The starting antibody Fv, heavy chain then light chain: VH: EVQLQESGPSLVKPSQTLSLTCSVTGDSVTSNAWSWIRKFPGNKLEYMGYIFPRGRTLYHPSLKSRISITRDTSKNQYYLQLNSVTTEDTATYYCASFSGDVWGAGTTVTVSS VL: DIVLTQSPATLSVTPGDSVSLSCRASQSVNNNLHWYQQKSHESPRLLIKYASTLNSGIPSRFSGSGSGTDFTLSINSVETEDFGMYFCQQINSQPSTFGGGTKLEIK
The target, an HPt domain-containing protein from a candidate bacterial phylum: MNDQALVLDMKDLLRNAGDDRELLDELADTFVEEVPGWIGRLRAAVSSGDTGETFSVAHSLNGAVAFFKAAAVQRAAAELEAMGLAARLDGAPERLDRLEAHLRELVEVLRAAPWRR

Residues are numbered sequentially along each chain, so antibody numbers may differ from standard schemes. All structures here are modelled, and whether a mutation helps or hurts binding is likewise a computed prediction that no experiment has confirmed.

The site is mostly helical. One stretch of the target, from Arg15 to Glu33, combines a small greasy patch (Ala17, Leu23, Leu27) with many acids (Asp20, Glu22, Glu26, Asp29, Glu33). The heavy chain covers it with CDR-H2: Phe52 sits on Leu23 and Leu27, Leu58 on Ala17, and Arg54 and Arg56 pair with the acids. From CDR-H3, heavy-chain Asp101 hydrogen-bonds to target His59.

The light chain covers a second stretch, from Phe55 to Leu85. Its Lys49 and Tyr50 lie over His59, Asn62 and Ala66, and its Ser56 rests on Phe55. In CDR-L3, Asn92 and Gln94 use their backbones to hydrogen-bond to the target, at Asn16 and Lys69 for Asn92 and at Asn16 for Gln94.

Trial 1: light-chain Lys49→Leu

Light-chain Lys49 is a framework residue beside CDR-L2. It packs against target His59, hydrogen-bonds to it, and forms a salt bridge with Glu81. The mutation gives up both polar interactions for a greasy side chain.

The variant is a better predicted binder and becomes the current lead. Leu49 keeps the packing on His59. At the heavy chain, Arg54 gains a salt bridge with Asp29, while Arg56 loses its contacts with Glu26. A likely reason is that leucine, being uncharged, covers His59 without the cost of stripping water from a lysine.

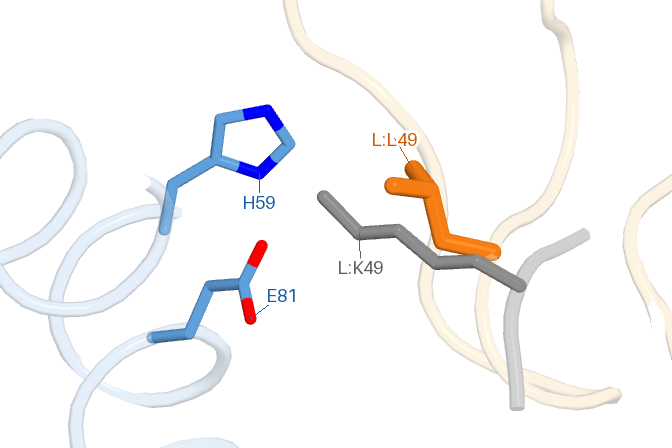
Light-chain Lys49→Leu, with the old side chain in gray, the new one in orange, and target His59 and Glu81 in blue. The close-ups each come from a single predicted structure, whose polar contacts are dashed; only those that persist from model to model count as bonds in the text.

Trial 2: heavy-chain Arg54→Ser + Leu58→Phe

Both positions are in CDR-H2. In the current lead, heavy-chain Arg54 packs on Glu26, forms a backbone hydrogen bond to it, and makes salt bridges with Asp29 and Glu33. Leu58 packs on Ala17 and Leu23. One mutation removes a positive charge; the other puts a ring where a compact side chain sat.

The pair is predicted to be severely damaging, and the lead stays as it is. The model offers no trustworthy placement for this variant, so its contacts cannot be read. Losing the charge that faces three acids is a plausible contributor, but the two mutations are not separated.

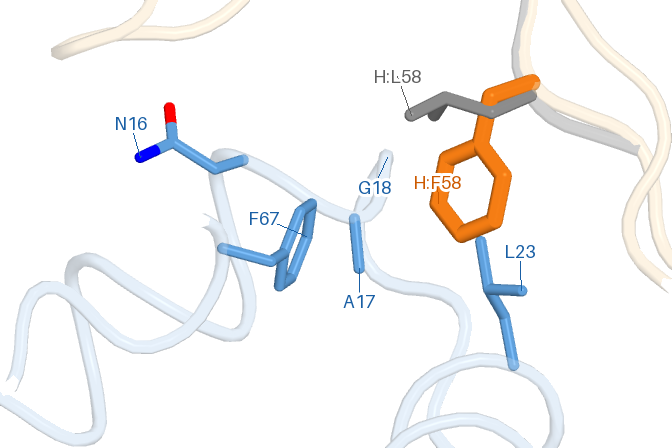
Heavy-chain Leu58→Phe, the variant laid onto the earlier design's pose, with target Asn16, Ala17, Gly18, Leu23 and Phe67.

Trial 3: light-chain Asn32→Lys + Ser93→Thr

Light-chain Asn32, in CDR-L1, makes only slight contact with target Gln74. Ser93, in CDR-L3, grazes Asn16 and Lys69. The first mutation adds a positive charge; the second adds a single methyl group.

By the score, this variant is far inferior as a predicted binder, and it is not carried forward. Lys32 now lies against target Lys69, while Thr93 touches what Ser93 touched. Light-chain Tyr50 loses its packing on Asn62, and Thr53 its packing on Glu81. Two lysines side by side repel, which may explain part of the drop, though the share due to Thr93 is unknown.

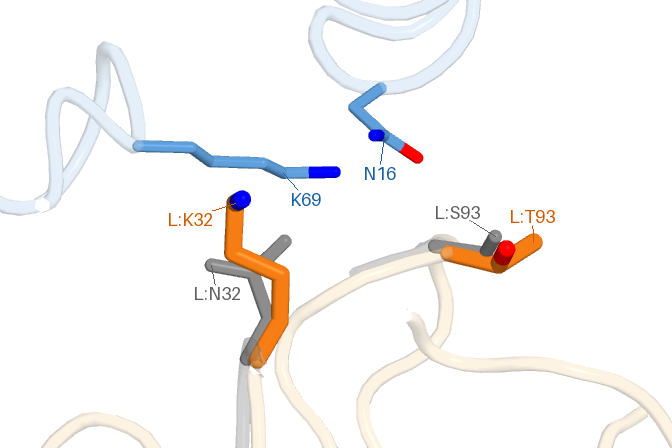
Light-chain Asn32→Lys and Ser93→Thr, the old binder laid onto the new pose, with target Asn16 and Lys69.

Trial 4: light-chain Thr53→Tyr

Light-chain Thr53, in CDR-L2, packs on target Glu81. Tyrosine is far larger and brings an aromatic ring.

Predicted affinity is lower, so the current lead stands. Tyr53 reaches Arg75 instead, and the whole pose shifts. Three contacts disappear: heavy-chain Arg54 with Asp29, light-chain Leu49 with His59, and light-chain Tyr50 with Ala66. The ring is probably too big to fit here without moving its neighbors.

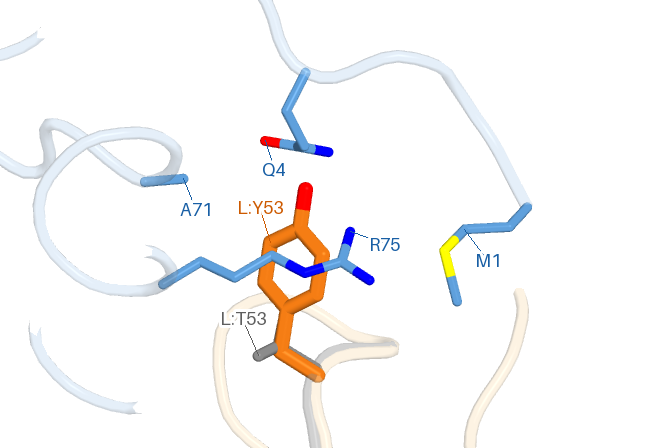
Light-chain Thr53→Tyr, the old binder laid onto the new pose, with target Met1, Gln4, Ala71 and Arg75.

Trial 5: heavy-chain Arg54→Tyr + light-chain Leu49→Tyr

Heavy-chain Arg54 still holds Glu26, Asp29 and Glu33, and light-chain Leu49 still packs on His59. Both become tyrosine, which is aromatic and uncharged.

This variant is a much poorer predicted binder, and the lead is unchanged. Again the model settles on no reliable pose, so there are no new contacts to interpret. Tyrosine cannot replace arginine's charge opposite the acids, a likely part of the problem, but Tyr49 may contribute too.

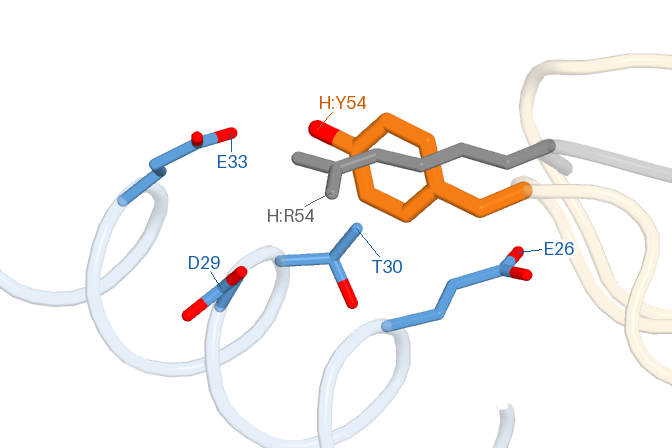
Heavy-chain Arg54→Tyr, the variant laid onto the earlier design's pose, with target Glu26, Asp29, Thr30 and Glu33.

Trial 6: heavy-chain Phe52→Met + Arg54→Gly + Leu58→Ile

All three mutations fall in CDR-H2. Phe52 packs on target Leu23 and Leu27, Arg54 engages Glu26, Asp29 and Glu33, and Leu58 packs on Ala17 and Leu23. Two greasy residues are exchanged for other greasy ones, while Arg54 loses its side chain entirely.

The combination is predicted to be badly damaging and is dropped. No dependable pose emerges. Glycine leaves nothing to pair with the acids, which may matter most, but a triple mutation cannot show which change is responsible.

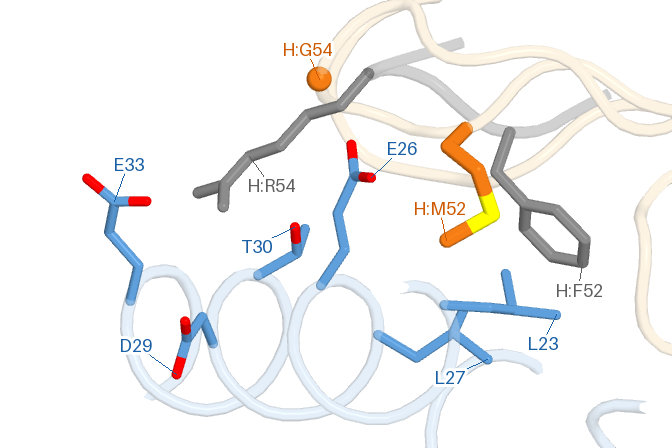
Heavy-chain Arg54→Gly and Phe52→Met, with target Leu23, Glu26, Leu27, Asp29, Thr30 and Glu33.

Trial 7: light-chain Thr53→Gln + Gln94→His

Light-chain Thr53 packs on target Glu81. Gln94, in CDR-L3, packs on Asn16 and hydrogen-bonds to it through its backbone. Here position 53 receives a longer, polar, non-aromatic side chain, and position 94 an imidazole ring.

The pair is predicted to be advantageous, and the variant becomes the current lead. Gln53 now hydrogen-bonds to Asn62, while His94 keeps both the packing and the backbone hydrogen bond at Asn16. The new polar contact is a reasonable explanation, but the effect of His94 is not isolated.

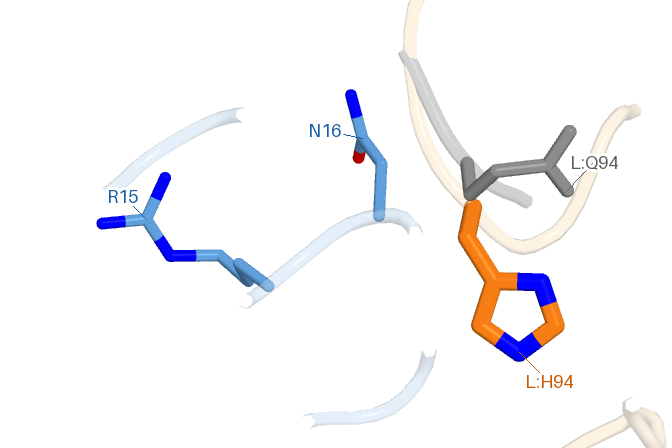
Light-chain Gln94→His, with target Arg15 and Asn16.

Trial 8: heavy-chain Ala33→Asp + Arg54→Lys

Heavy-chain Ala33, in CDR-H1, has no steady contact with the target. Arg54 has its familiar set: packing and a backbone hydrogen bond at Glu26, and salt bridges with Asp29 and Glu33. Lysine keeps the positive charge; aspartate adds a negative one.

Predicted affinity falls, and the lead is retained. Lys54 still packs on Glu26 but shows no salt bridge, and Asp33 finds no steady partner. Heavy-chain Arg56 does gain a salt bridge with Glu26. An extra negative charge near so acidic a surface may be unwelcome, though Lys54 could also share the blame.

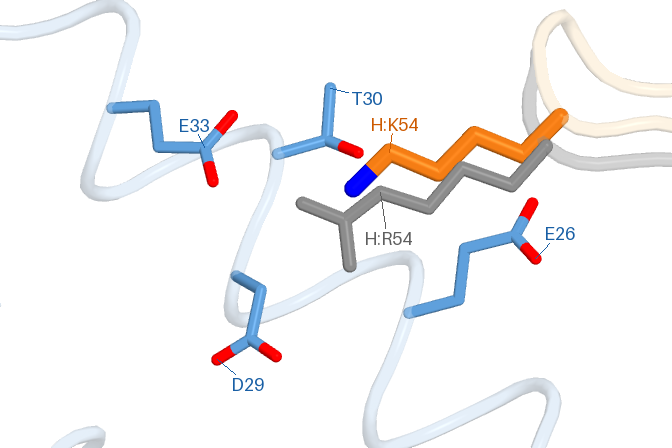
Heavy-chain Arg54→Lys, with target Glu26, Asp29, Thr30 and Glu33.

Trial 9: heavy-chain Arg54→Lys + light-chain Asn30→Asp + Leu54→Gln

The same heavy-chain lysine returns with different company. Arg54 has the contacts just described. Light-chain Asn30, in CDR-L1, has no steady contact, and light-chain Leu54, in CDR-L2, only brushes target Leu85.

This variant is superior by the score, a better predicted binder, and takes over as the current lead. Lys54 packs on Glu26 and keeps the salt bridge with Glu33, though not the one with Asp29. Asp30 still touches nothing steadily, and Gln54 still just grazes Leu85. So lysine can serve at heavy-chain 54, but these contacts do not reveal where the gain comes from.

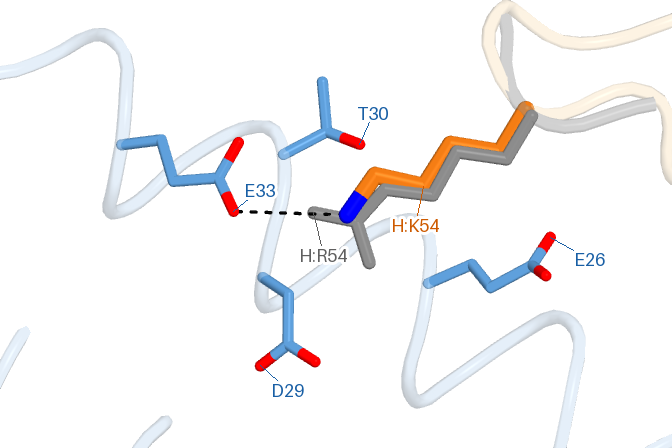
Heavy-chain Arg54→Lys, with target Glu26, Asp29, Thr30 and Glu33.

Trial 10: heavy-chain Ala33→Asp + light-chain Ser93→Phe

Heavy-chain Ala33 has no steady contact, and light-chain Ser93 lightly touches target Asn16. One mutation adds a negative charge, the other a large ring.

The result is a far poorer predicted binder, and the lead holds. Phe93 reaches Asp12, Arg15, Asn16 and Lys69, but only lightly, and Asp33 again has no steady contact. A bulky greasy ring among mostly charged and polar residues is a likely liability; how much Asp33 adds is unresolved.

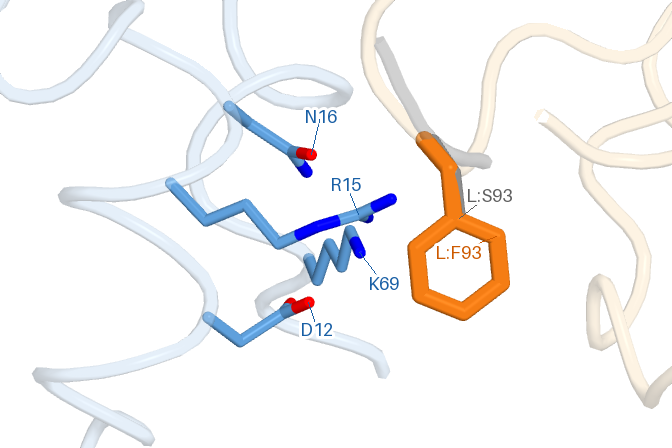
Light-chain Ser93→Phe, with target Asp12, Arg15, Asn16 and Lys69.

Trial 11: light-chain Leu49→Lys + Asn55→Gln

Light-chain Leu49 packs on target His59. Asn55, in CDR-L2, makes slight contact with Phe55, His59 and Leu85. The first mutation restores the lysine of the starting antibody.

The pair is predicted to be tolerated, with affinity about the same, so the lead is not replaced. Lys49 regains its hydrogen bond to His59 and its salt bridge with Glu81. In exchange, heavy-chain Asp101 loses its packing on His59, and light-chain Tyr50 moves from Asn62 and Ala66 to Gln74. The polar gains and packing losses may roughly cancel.

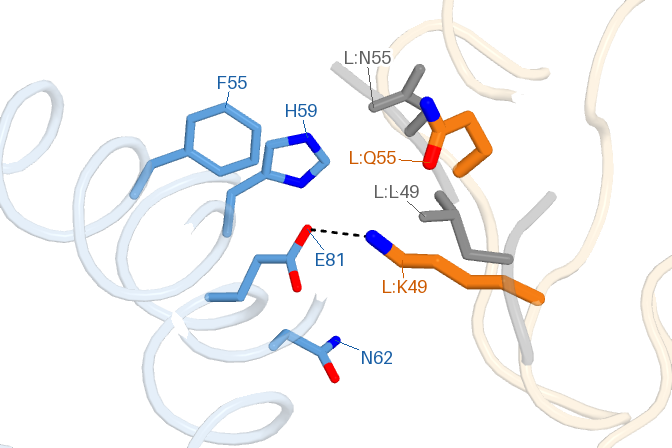
Light-chain Leu49→Lys and Asn55→Gln, with target Phe55, His59, Asn62 and Glu81.

Trial 12: light-chain Ser93→Ile

Light-chain Ser93 changes alone this time, from a small polar residue grazing Asn16 to a branched greasy one.

The mutation is predicted to be damaging, and the lead remains. Ile93 touches Asn16 no more firmly than serine does, and light-chain Tyr50 loses its packing on Asn62. The added greasy bulk probably earns nothing beside a polar asparagine.

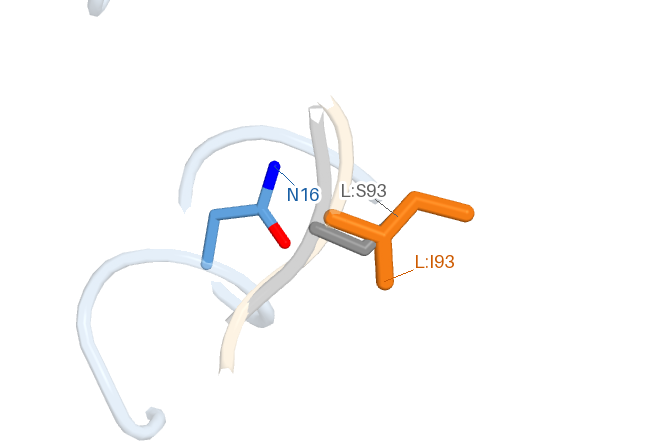
Light-chain Ser93→Ile, with target Asn16.

Trial 13: heavy-chain Phe52→Trp

Heavy-chain Phe52 packs on target Leu23 and Leu27. Tryptophan is also aromatic, but larger.

By the score this is a far inferior predicted binder, and the lead is kept. Trp52 still packs on both leucines, yet heavy-chain Asp101 loses its packing on His59, and light-chain Tyr50 its packing on Asn62. The extra size may disturb the fit elsewhere.

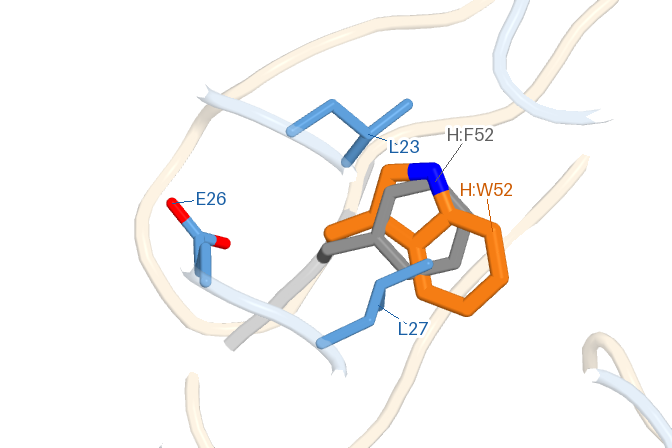
Heavy-chain Phe52→Trp, with target Leu23, Glu26 and Leu27.

Trial 14: light-chain Leu49→Lys + Asn55→Gln + Ser93→Phe

This variant repeats the pair from Trial 11 and adds Phe93. The old residues are as before: Leu49 packs on His59, Asn55 lightly touches Phe55, His59 and Leu85, and Ser93 grazes Asn16.

Predicted affinity is lower, and the lead stays. Lys49 again reaches His59 and Glu81, while Phe93 makes only slight contact with Asp12, Arg15 and Asn16. Since the pair without Phe93 comes out about even, the aromatic ring is the probable source of the loss.

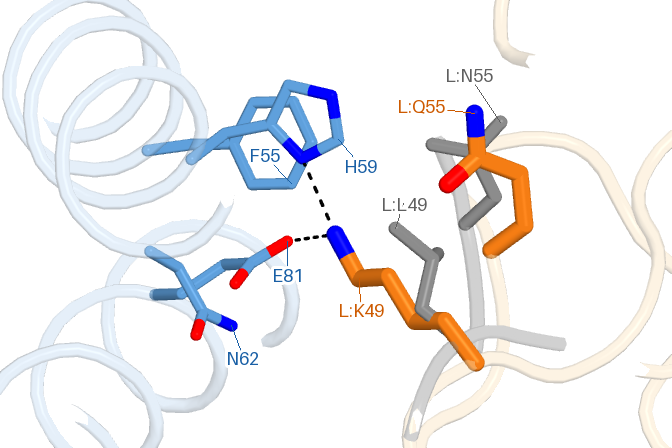
Light-chain Leu49→Lys and Asn55→Gln, with target Phe55, His59, Asn62 and Glu81.

Trial 15: heavy-chain Leu58→Met + light-chain Asn55→Asp + Ser56→Met

Heavy-chain Leu58 packs on target Ala17 and Leu23, light-chain Asn55 makes its slight contacts, and light-chain Ser56 packs on Phe55.

The set is predicted to be strongly damaging and is not adopted. Yet Met58 still packs on Ala17 and Leu23, and Met56 on Phe55; Asp55 merely grazes His59. These contacts do not explain the size of the drop, and no single mutation can be blamed.

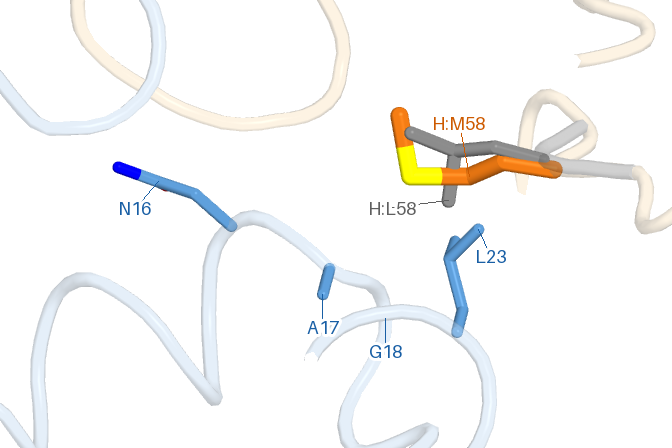
Heavy-chain Leu58→Met, with target Asn16, Ala17, Gly18 and Leu23.

The overall best

The lead from Trial 9 is the best design, and by prediction a far better binder than the starting antibody. It carries heavy-chain Arg54→Lys and light-chain Asn30→Asp, Lys49→Leu, Thr53→Gln, Leu54→Gln and Gln94→His.

The best design, heavy chain then light chain: VH: EVQLQESGPSLVKPSQTLSLTCSVTGDSVTSNAWSWIRKFPGNKLEYMGYIFPKGRTLYHPSLKSRISITRDTSKNQYYLQLNSVTTEDTATYYCASFSGDVWGAGTTVTVSS VL: DIVLTQSPATLSVTPGDSVSLSCRASQSVDNNLHWYQQKSHESPRLLILYASQQNSGIPSRFSGSGSGTDFTLSINSVETEDFGMYFCQQINSHPSTFGGGTKLEIK

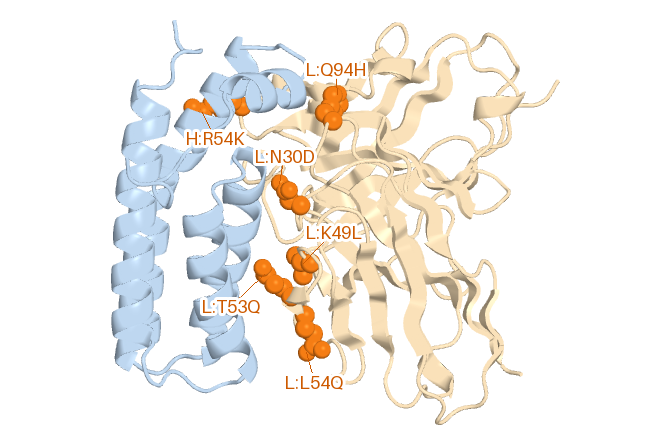
The whole final complex, target in pale blue and binder in pale orange, with the side chains that differ from the start as orange spheres.

What this target wants from a binder

The predictions favor a CDR-H2 that is greasy and basic by turns. Heavy-chain Phe52 suits the Leu23 and Leu27 patch, and tryptophan alone is much worse there. Leu58 covers Ala17 and Leu23; every replacement fails, though always in company. Position 54 calls for a positive charge facing Glu26 and Glu33: lysine appears in one improved variant and one weaker one, while serine, tyrosine and glycine appear only in very poor combinations. Arg56, never mutated, pairs with Asp20 and Glu22 in the best design.

On the light chain, position 49 favors leucine over lysine against His59 in the one clean comparison, although lysine paired with Gln55 comes out even. Position 53 accepts a flexible polar glutamine that reaches Asn62, but not a bulky tyrosine. Position 93 is best left as a small serine: isoleucine alone is worse, and phenylalanine accompanies losses twice. The backbone hydrogen bonds from CDR-L3 to Asn16 are worth preserving, and His94 is compatible with them.

Things to avoid are a light-chain lysine beside target Lys69 and, more tentatively, an aspartate at heavy-chain 33, since neither is tested alone.